# Mutating a nanobody against a homeodomain-like protein

The nanobody starts out covering a helical patch of its target, a homeodomain-like domain-containing protein from Pseudomonadota. The patch offers a leucine beside a glutamate, along with backbone groups available for hydrogen bonds. The binder also reaches an aspartate near the target's N terminus and several residues near its C terminus.

Target sequence: MKISLGDKDKNTLQRWLKSRAVGPKQKLRAKIILMTAEGRPTEELMSLLNVSNPTLNLWRKRYLECGITGLVKGKTRTPGIPPLPQDKIQEILTLTMTG

Starting nanobody: QVQLVESGGGLVQAGGSLRLSCAASGRTDSLNAIGWFRQAPGKEREIVGAIYLNAGYTYYADSVRGRVTISRDYAQNTVYLQMNSLKPEDTAVYYCAAMGKDSGPGIKNPDRYDYWGQGTQVTVSS

Predicted starting complex, target first:
Amino acid sequence: MKISLGDKDKNTLQRWLKSRAVGPKQKLRAKIILMTAEGRPTEELMSLLNVSNPTLNLWRKRYLECGITGLVKGKTRTPGIPPLPQDKIQEILTLTMTG
Amino acid sequence: QVQLVESGGGLVQAGGSLRLSCAASGRTDSLNAIGWFRQAPGKEREIVGAIYLNAGYTYYADSVRGRVTISRDYAQNTVYLQMNSLKPEDTAVYYCAAMGKDSGPGIKNPDRYDYWGQGTQVTVSS
């Protein structure tokens, strides 16, 4: 079953993937969000993207809080805030993007 | 459409507490998140905290960390902001805002919120 992003954000992230002006780290973040929105299991994303679980959770959480701007270089979170459990982050993104 | 009505503002002594309410009406099933923002005189509007309605995930700004709690009455379509240990710098107009499902995530970003209440004044005296 496909899960879609809001049209604005989906188009922006897809444009990043095709742009020669967007660096590989920013493209990786776009892939994390787009594939998360597709509902893929976290372990599949870790394997396909060659990233750790903390890296996935970091960028998913930044997107939930800041939207697209959280995926571009910017401020880090305040130290000491406990990370969300991975299953909760996935649940939030799925509910937010599918309606 | 969606209407939001804030209530519960007022004058309170430093160290005191207030509970703000945001009653949502209309097509509330189209909403993704409810946020509380505030604007003090001469300052930009800033987030206080917000909740994703389906998942229950809450965010709180660092300036209010540990002093506020967002809760929800599902039956009444009402979101509350409980504020404790209030300080004079908490003095502001407090706004409830709602994000539609089509806006996508980004609960800290006021541009993601499609509906805004009229605001309620909170004044904290020393």

Residues are numbered sequentially along each chain, not by an antibody scheme. The binder's CDR2 and CDR3 loops make most of the contacts and converge on target Leu64 and Glu65. All structures and changes in binding here come from prediction, not measurement. Each mutant is compared with the baseline, the best design so far.

1. Arg112Tyr, in CDR3, is disfavored by the calculation. The arginine forms a salt bridge with target Asp9, which a neutral tyrosine cannot reproduce. Losing that charge pair is a plausible cause, although the mutant cannot be placed reliably on the target.

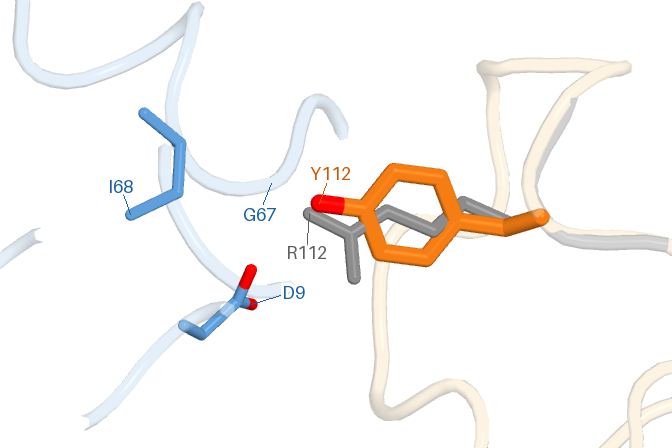
Arg112Tyr overlaid on the baseline pose near target Asp9, Gly67 and Ile68, with the old side chain gray, the new one orange and target residues blue. Dashes in these pictures mark polar contacts in a single prediction; a bond that most other predictions lack is treated as absent in the text.

2. Tyr52Ser, in CDR2, leaves predicted binding about unchanged and is not kept. The tyrosine hydrogen-bonds to the backbone of target Leu64 and rests against Leu64, Ile92 and Thr96, whereas serine only grazes Leu64. The binder shifts, bringing its Ala55 against target Leu64 and its Tyr57 against target Lys61, which may compensate.

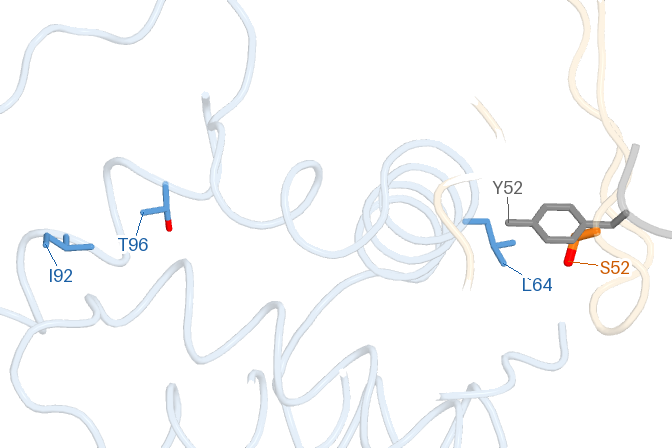
Tyr52Ser with target Leu64, Ile92 and Thr96.

3. Tyr57Glu, also in CDR2, scores below the baseline. Tyr57 hydrogen-bonds to target Lys61 and Glu65 and lies against Leu84 and Ile92. The mutant's pose is uncertain, but glutamate removes the ring and would probably put a negative charge near that of Glu65.

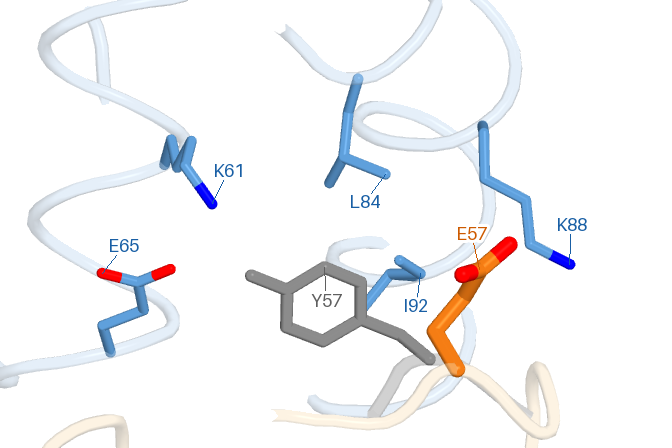
Tyr57Glu on the baseline pose, with target Lys61, Glu65, Leu84, Lys88 and Ile92.

4. Gly106Phe, in CDR3, greatly reduces predicted binding. The glycine makes a backbone-to-backbone hydrogen bond with target Leu64, and no dependable pose emerges with phenylalanine. Such a close approach of two main chains may leave no room for a side chain.

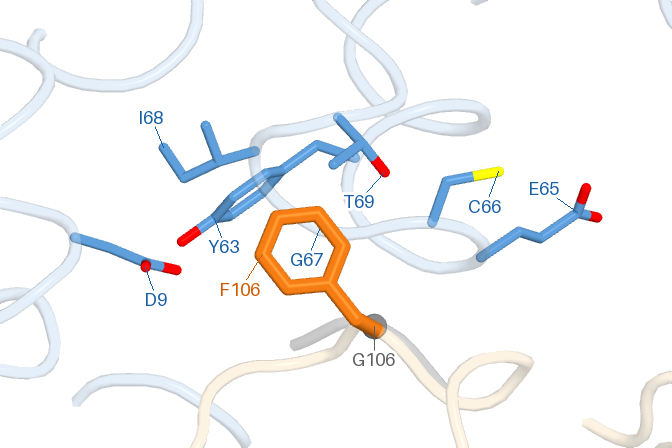
Gly106Phe on the baseline pose, with target residues including Tyr63, Glu65, Cys66 and Gly67.

5. Asn54Asp, in CDR2, is favored by the calculation and becomes the baseline. Asparagine touches target Leu95, while aspartate has no consistent partner, so its own contacts do not explain the gain. In the shifted pose, binder Tyr52 and Tyr57 leave the target's C-terminal residues, and Tyr57 lies against target Lys61, Leu64 and Glu65.

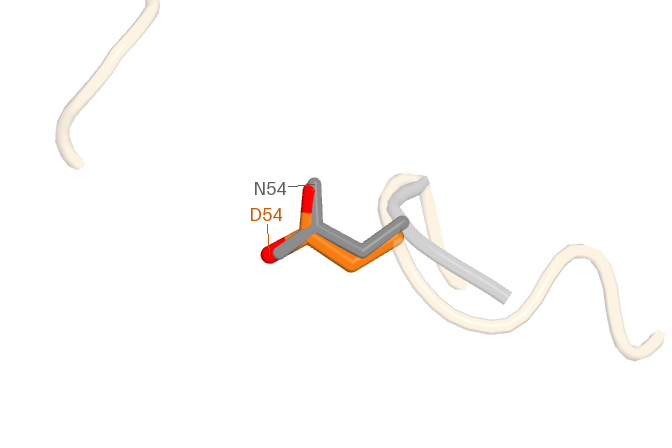
Asn54Asp, with the old binder laid onto the new pose and no target residue near enough to draw.

6. Tyr59Asp, in CDR2, scores far below the new baseline. The tyrosine leans on target Glu65, and the mutant has no trustworthy pose. Aspartate likely replaces a broad contact surface with repulsion between two acidic side chains.

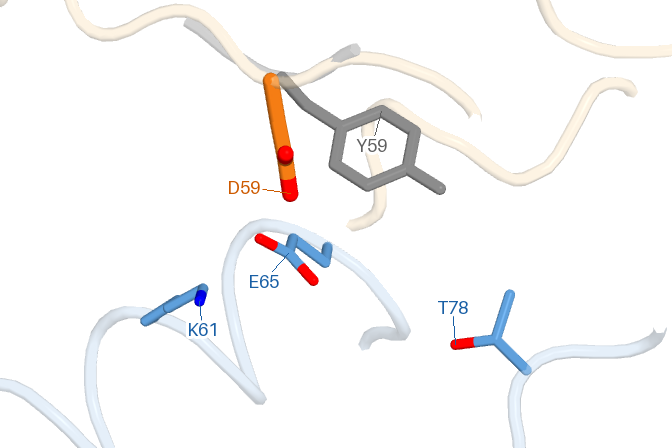
Tyr59Asp on the baseline pose, with target Lys61, Glu65 and Thr78.

7. Tyr57Glu, now tried alongside the retained Asp54, is strongly disfavored by the calculation. Here Tyr57 covers target Lys61, Leu64 and Glu65 and hydrogen-bonds to Glu65. The mutant again lacks a reliable pose, and both lost packing and charge repulsion could contribute.

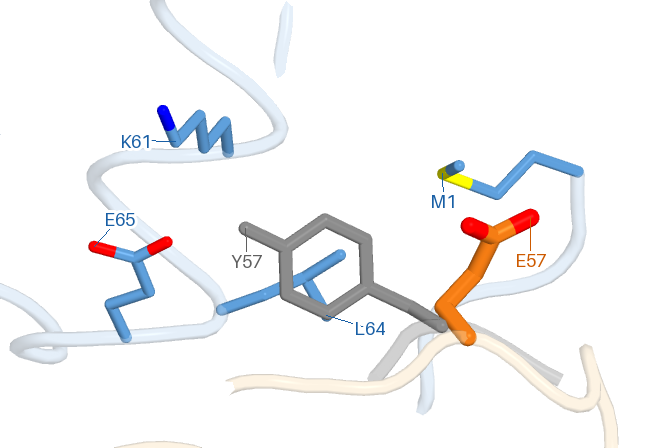
Tyr57Glu on the baseline pose, with target Met1, Lys61, Leu64 and Glu65.

8. With Gly106Thr, predicted binding is greatly reduced. The binder's placement becomes uncertain, and with it the backbone bond to target Leu64. Threonine is much smaller than phenylalanine, so this position may need glycine itself, for its minimal size or its unusual range of backbone angles.

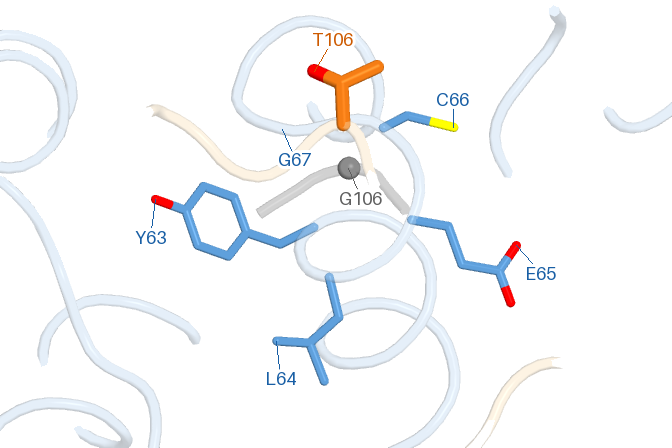
Gly106Thr with target Tyr63 through Gly67.

9. Tyr57Gln scores far below the baseline. Glutamine is neutral and can form hydrogen bonds, yet it yields no convincing pose. This suggests that charge alone does not account for the glutamate results, and that the ring's fit across target Lys61, Leu64 and Glu65 matters.

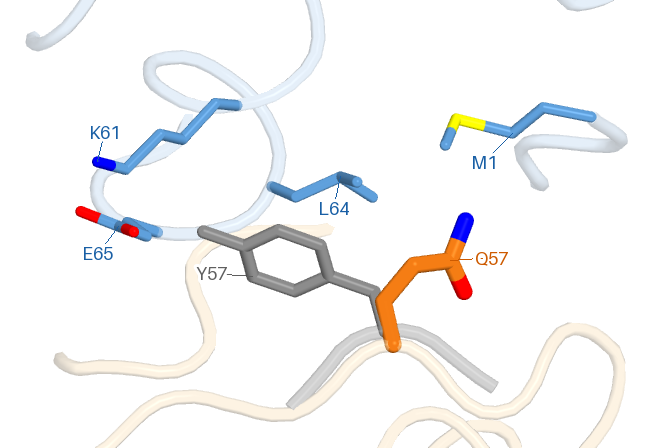
Tyr57Gln on the baseline pose, with target Met1, Lys61, Leu64 and Glu65.

10. Arg112Asn reduces predicted binding. The short, neutral asparagine loses the salt bridge to target Asp9 and finds no lasting substitute. The binder also moves, taking its Pro105 off target Ser4 and Leu64. Both replacements of Arg112 point to the value of a long, positive side chain.

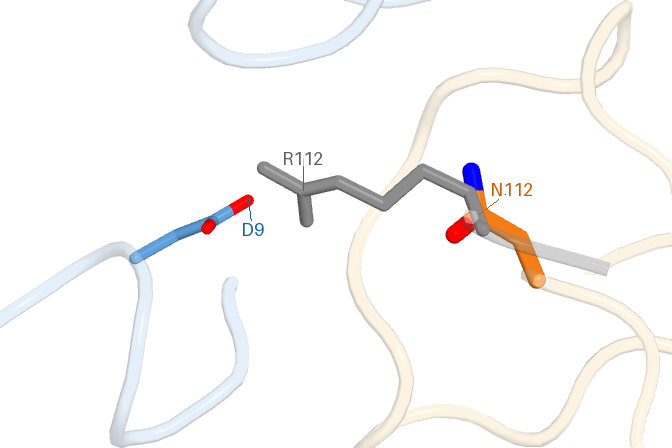
Arg112Asn with target Asp9.

11. Tyr52Phe is disfavored by the calculation. Phenylalanine still meets target Leu64 but lacks the hydroxyl that bonds to its backbone. As the pose shifts, binder Lys101 replaces Pro105 against target Ser4. One reading is that a bulky ring suits this spot only when it supplies that hydrogen bond.

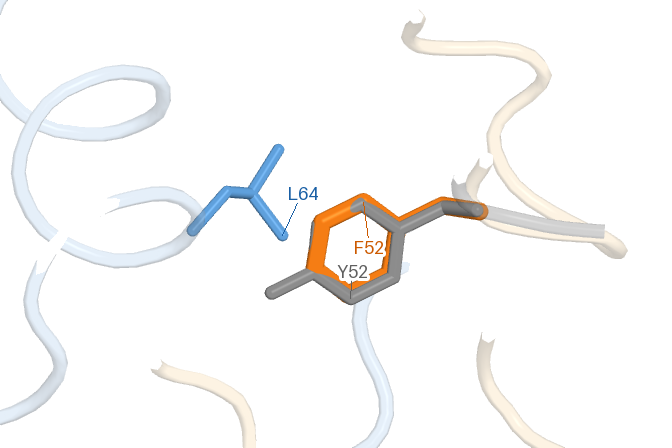
Tyr52Phe with target Leu64.

12. Tyr52Val improves predicted binding and is carried forward. Valine also keeps the contact with target Leu64 without the hydrogen bond, so that bond is dispensable. The pose adjusts, and binder Pro105 leaves target Ser4. A compact hydrophobic group may settle against Leu64 more easily than a ring, though the contacts alone do not explain the difference.

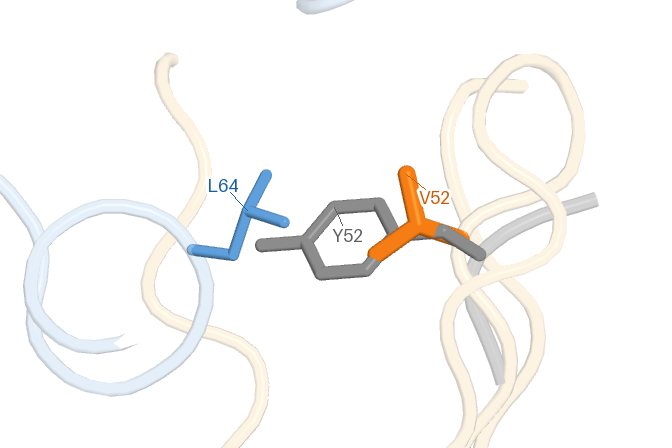
Tyr52Val with target Leu64.

13. Tyr57Ser scores far below the baseline. Serine retains a hydroxyl but is probably too short to span target Lys61, Leu64 and Glu65 as tyrosine does, and its pose is unresolved. Acidic, amide and small polar replacements now all suggest a need for the ring.

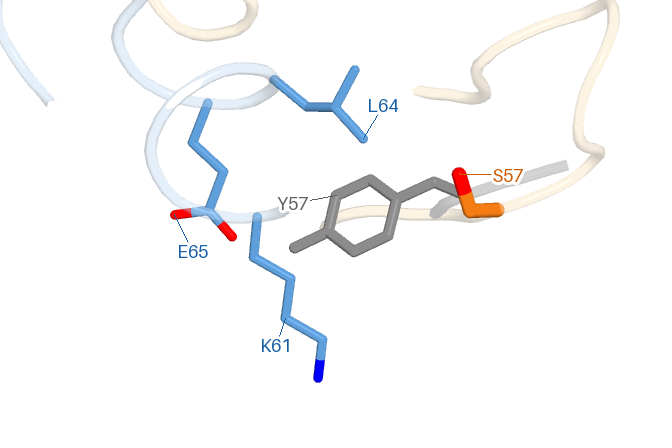
Tyr57Ser on the baseline pose, with target Lys61, Leu64 and Glu65.

14. Pro105Leu, in CDR3, scores above the baseline and is kept. Leucine preserves the contacts with target Tyr63 and Leu64, reaches Ile3, and adds a hydrogen bond from its own backbone to Tyr63. In the shifted pose, binder Asn32 in CDR1 bonds to the backbone of target Ser4, and binder Gly104 pairs backbones with target Leu5. Leucine offers more hydrophobic reach and a backbone NH that proline lacks, and either could help.

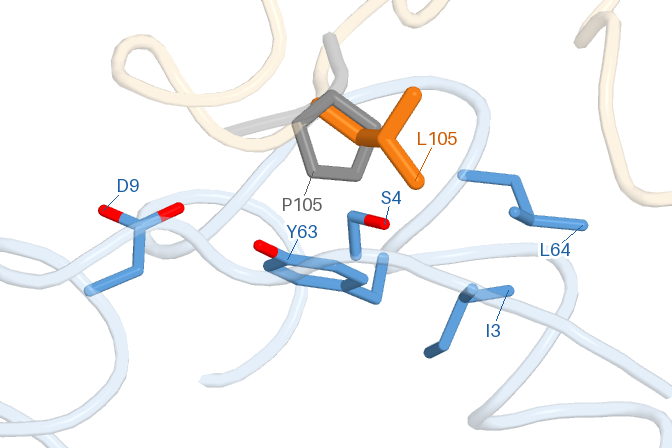
Pro105Leu with target Ile3, Ser4, Asp9, Tyr63 and Leu64.

15. With Leu105Gly, predicted binding is reduced. Glycine keeps the backbone bond to target Tyr63 but gives up the packing against Ile3, Tyr63 and Leu64. The hydrogen bonds from binder Asn32 and Gly104 also disappear. Leucine's side chain therefore seems to contribute beyond simply removing proline.

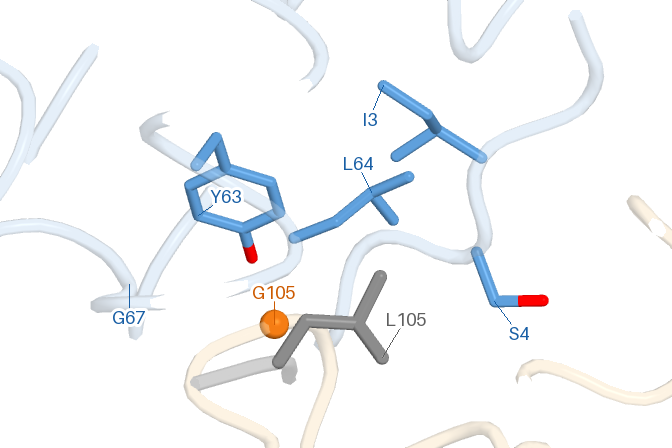
Leu105Gly with target Ile3, Ser4, Tyr63, Leu64 and Gly67.

16. Ile107Trp, in CDR3, is strongly disfavored by the calculation. Tryptophan retains the backbone bonds to target Leu64 and Glu65 and adds packing against both. The binder moves, its Lys108 forming a salt bridge with target Glu65 and its Asn109 engaging target Cys66. However, binder Val52 and Tyr57 lose target Leu64, and binder Asn32 loses its bond to target Ser4. The large ring appears to displace contacts worth more than those it creates.

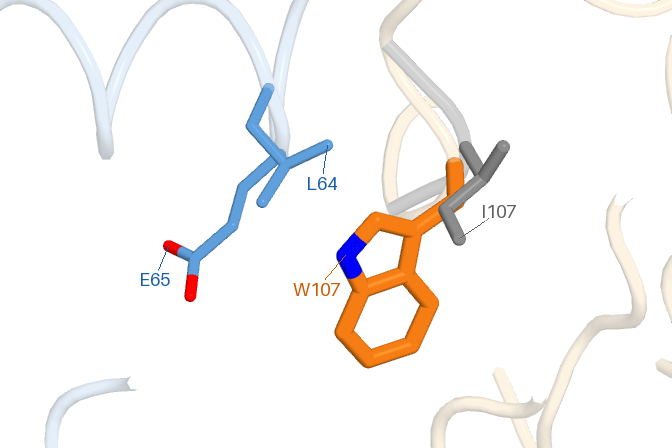
Ile107Trp, with the old binder laid onto the new pose beside target Leu64 and Glu65.

17. Ser103Ala, in CDR3, scores about level with the baseline and is not adopted. Both residues only brush target Leu5 and Asp9, so the serine hydroxyl seems to contribute little.

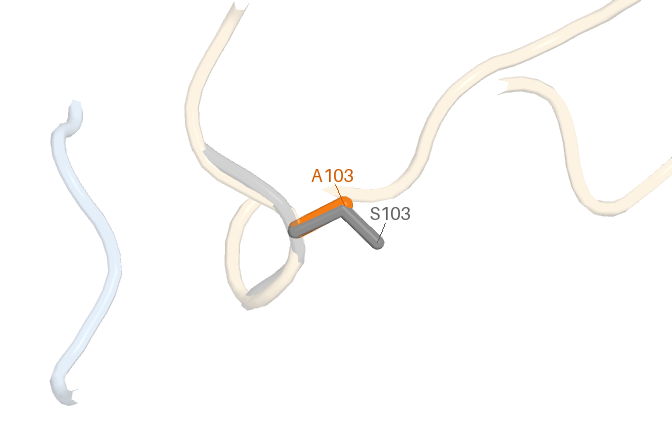
Ser103Ala, with no target residue near enough to draw.

The best design overall carries Tyr52Val, Asn54Asp and Pro105Leu. Its predicted binding is greatly improved over the starting nanobody, and its interface is modelled with confidence.

Final nanobody: QVQLVESGGGLVQAGGSLRLSCAASGRTDSLNAIGWFRQAPGKEREIVGAIVLDAGYTYYADSVRGRVTISRDYAQNTVYLQMNSLKPEDTAVYYCAAMGKDSGLGIKNPDRYDYWGQGTQVTVSS

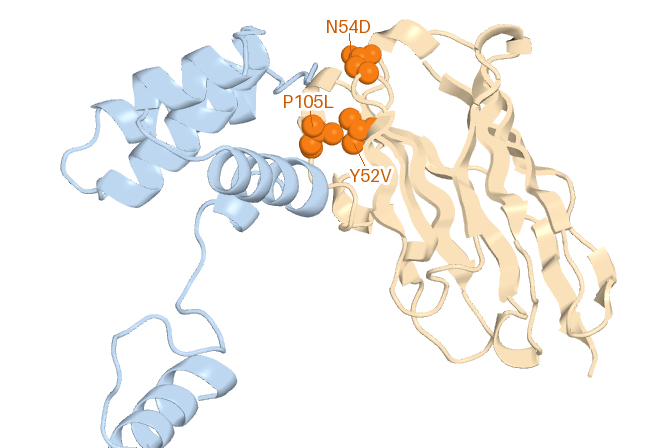
The whole final complex, with the target pale blue, the binder pale orange and the side chains that differ from the start as orange spheres.

Against this target, the predictions favor a binder centered on target Leu64 and Glu65. Binder Gly106, Ile107 and Lys108 hold that pair through backbone hydrogen bonds, while Tyr57 covers both residues and Tyr59 rests on Glu65. Around this core, the calculation prefers a compact hydrophobic valine at binder position 52, a leucine at 105 reaching target Ile3, Tyr63 and Leu64, and a positive arginine at 112 opposite target Asp9. Aspartate is favored at 54, though it has no steady contact to explain why.

The predictions argue against adding a side chain at binder position 106, trading the rings at 57 and 59 for acidic groups, or using smaller polar residues at 57. They also disfavor phenylalanine at 52, glycine at 105 and loss of the charge at 112. Extra bulk at 107 deserves particular caution, since tryptophan there adds contacts yet appears to pull CDR2 away from target Leu64.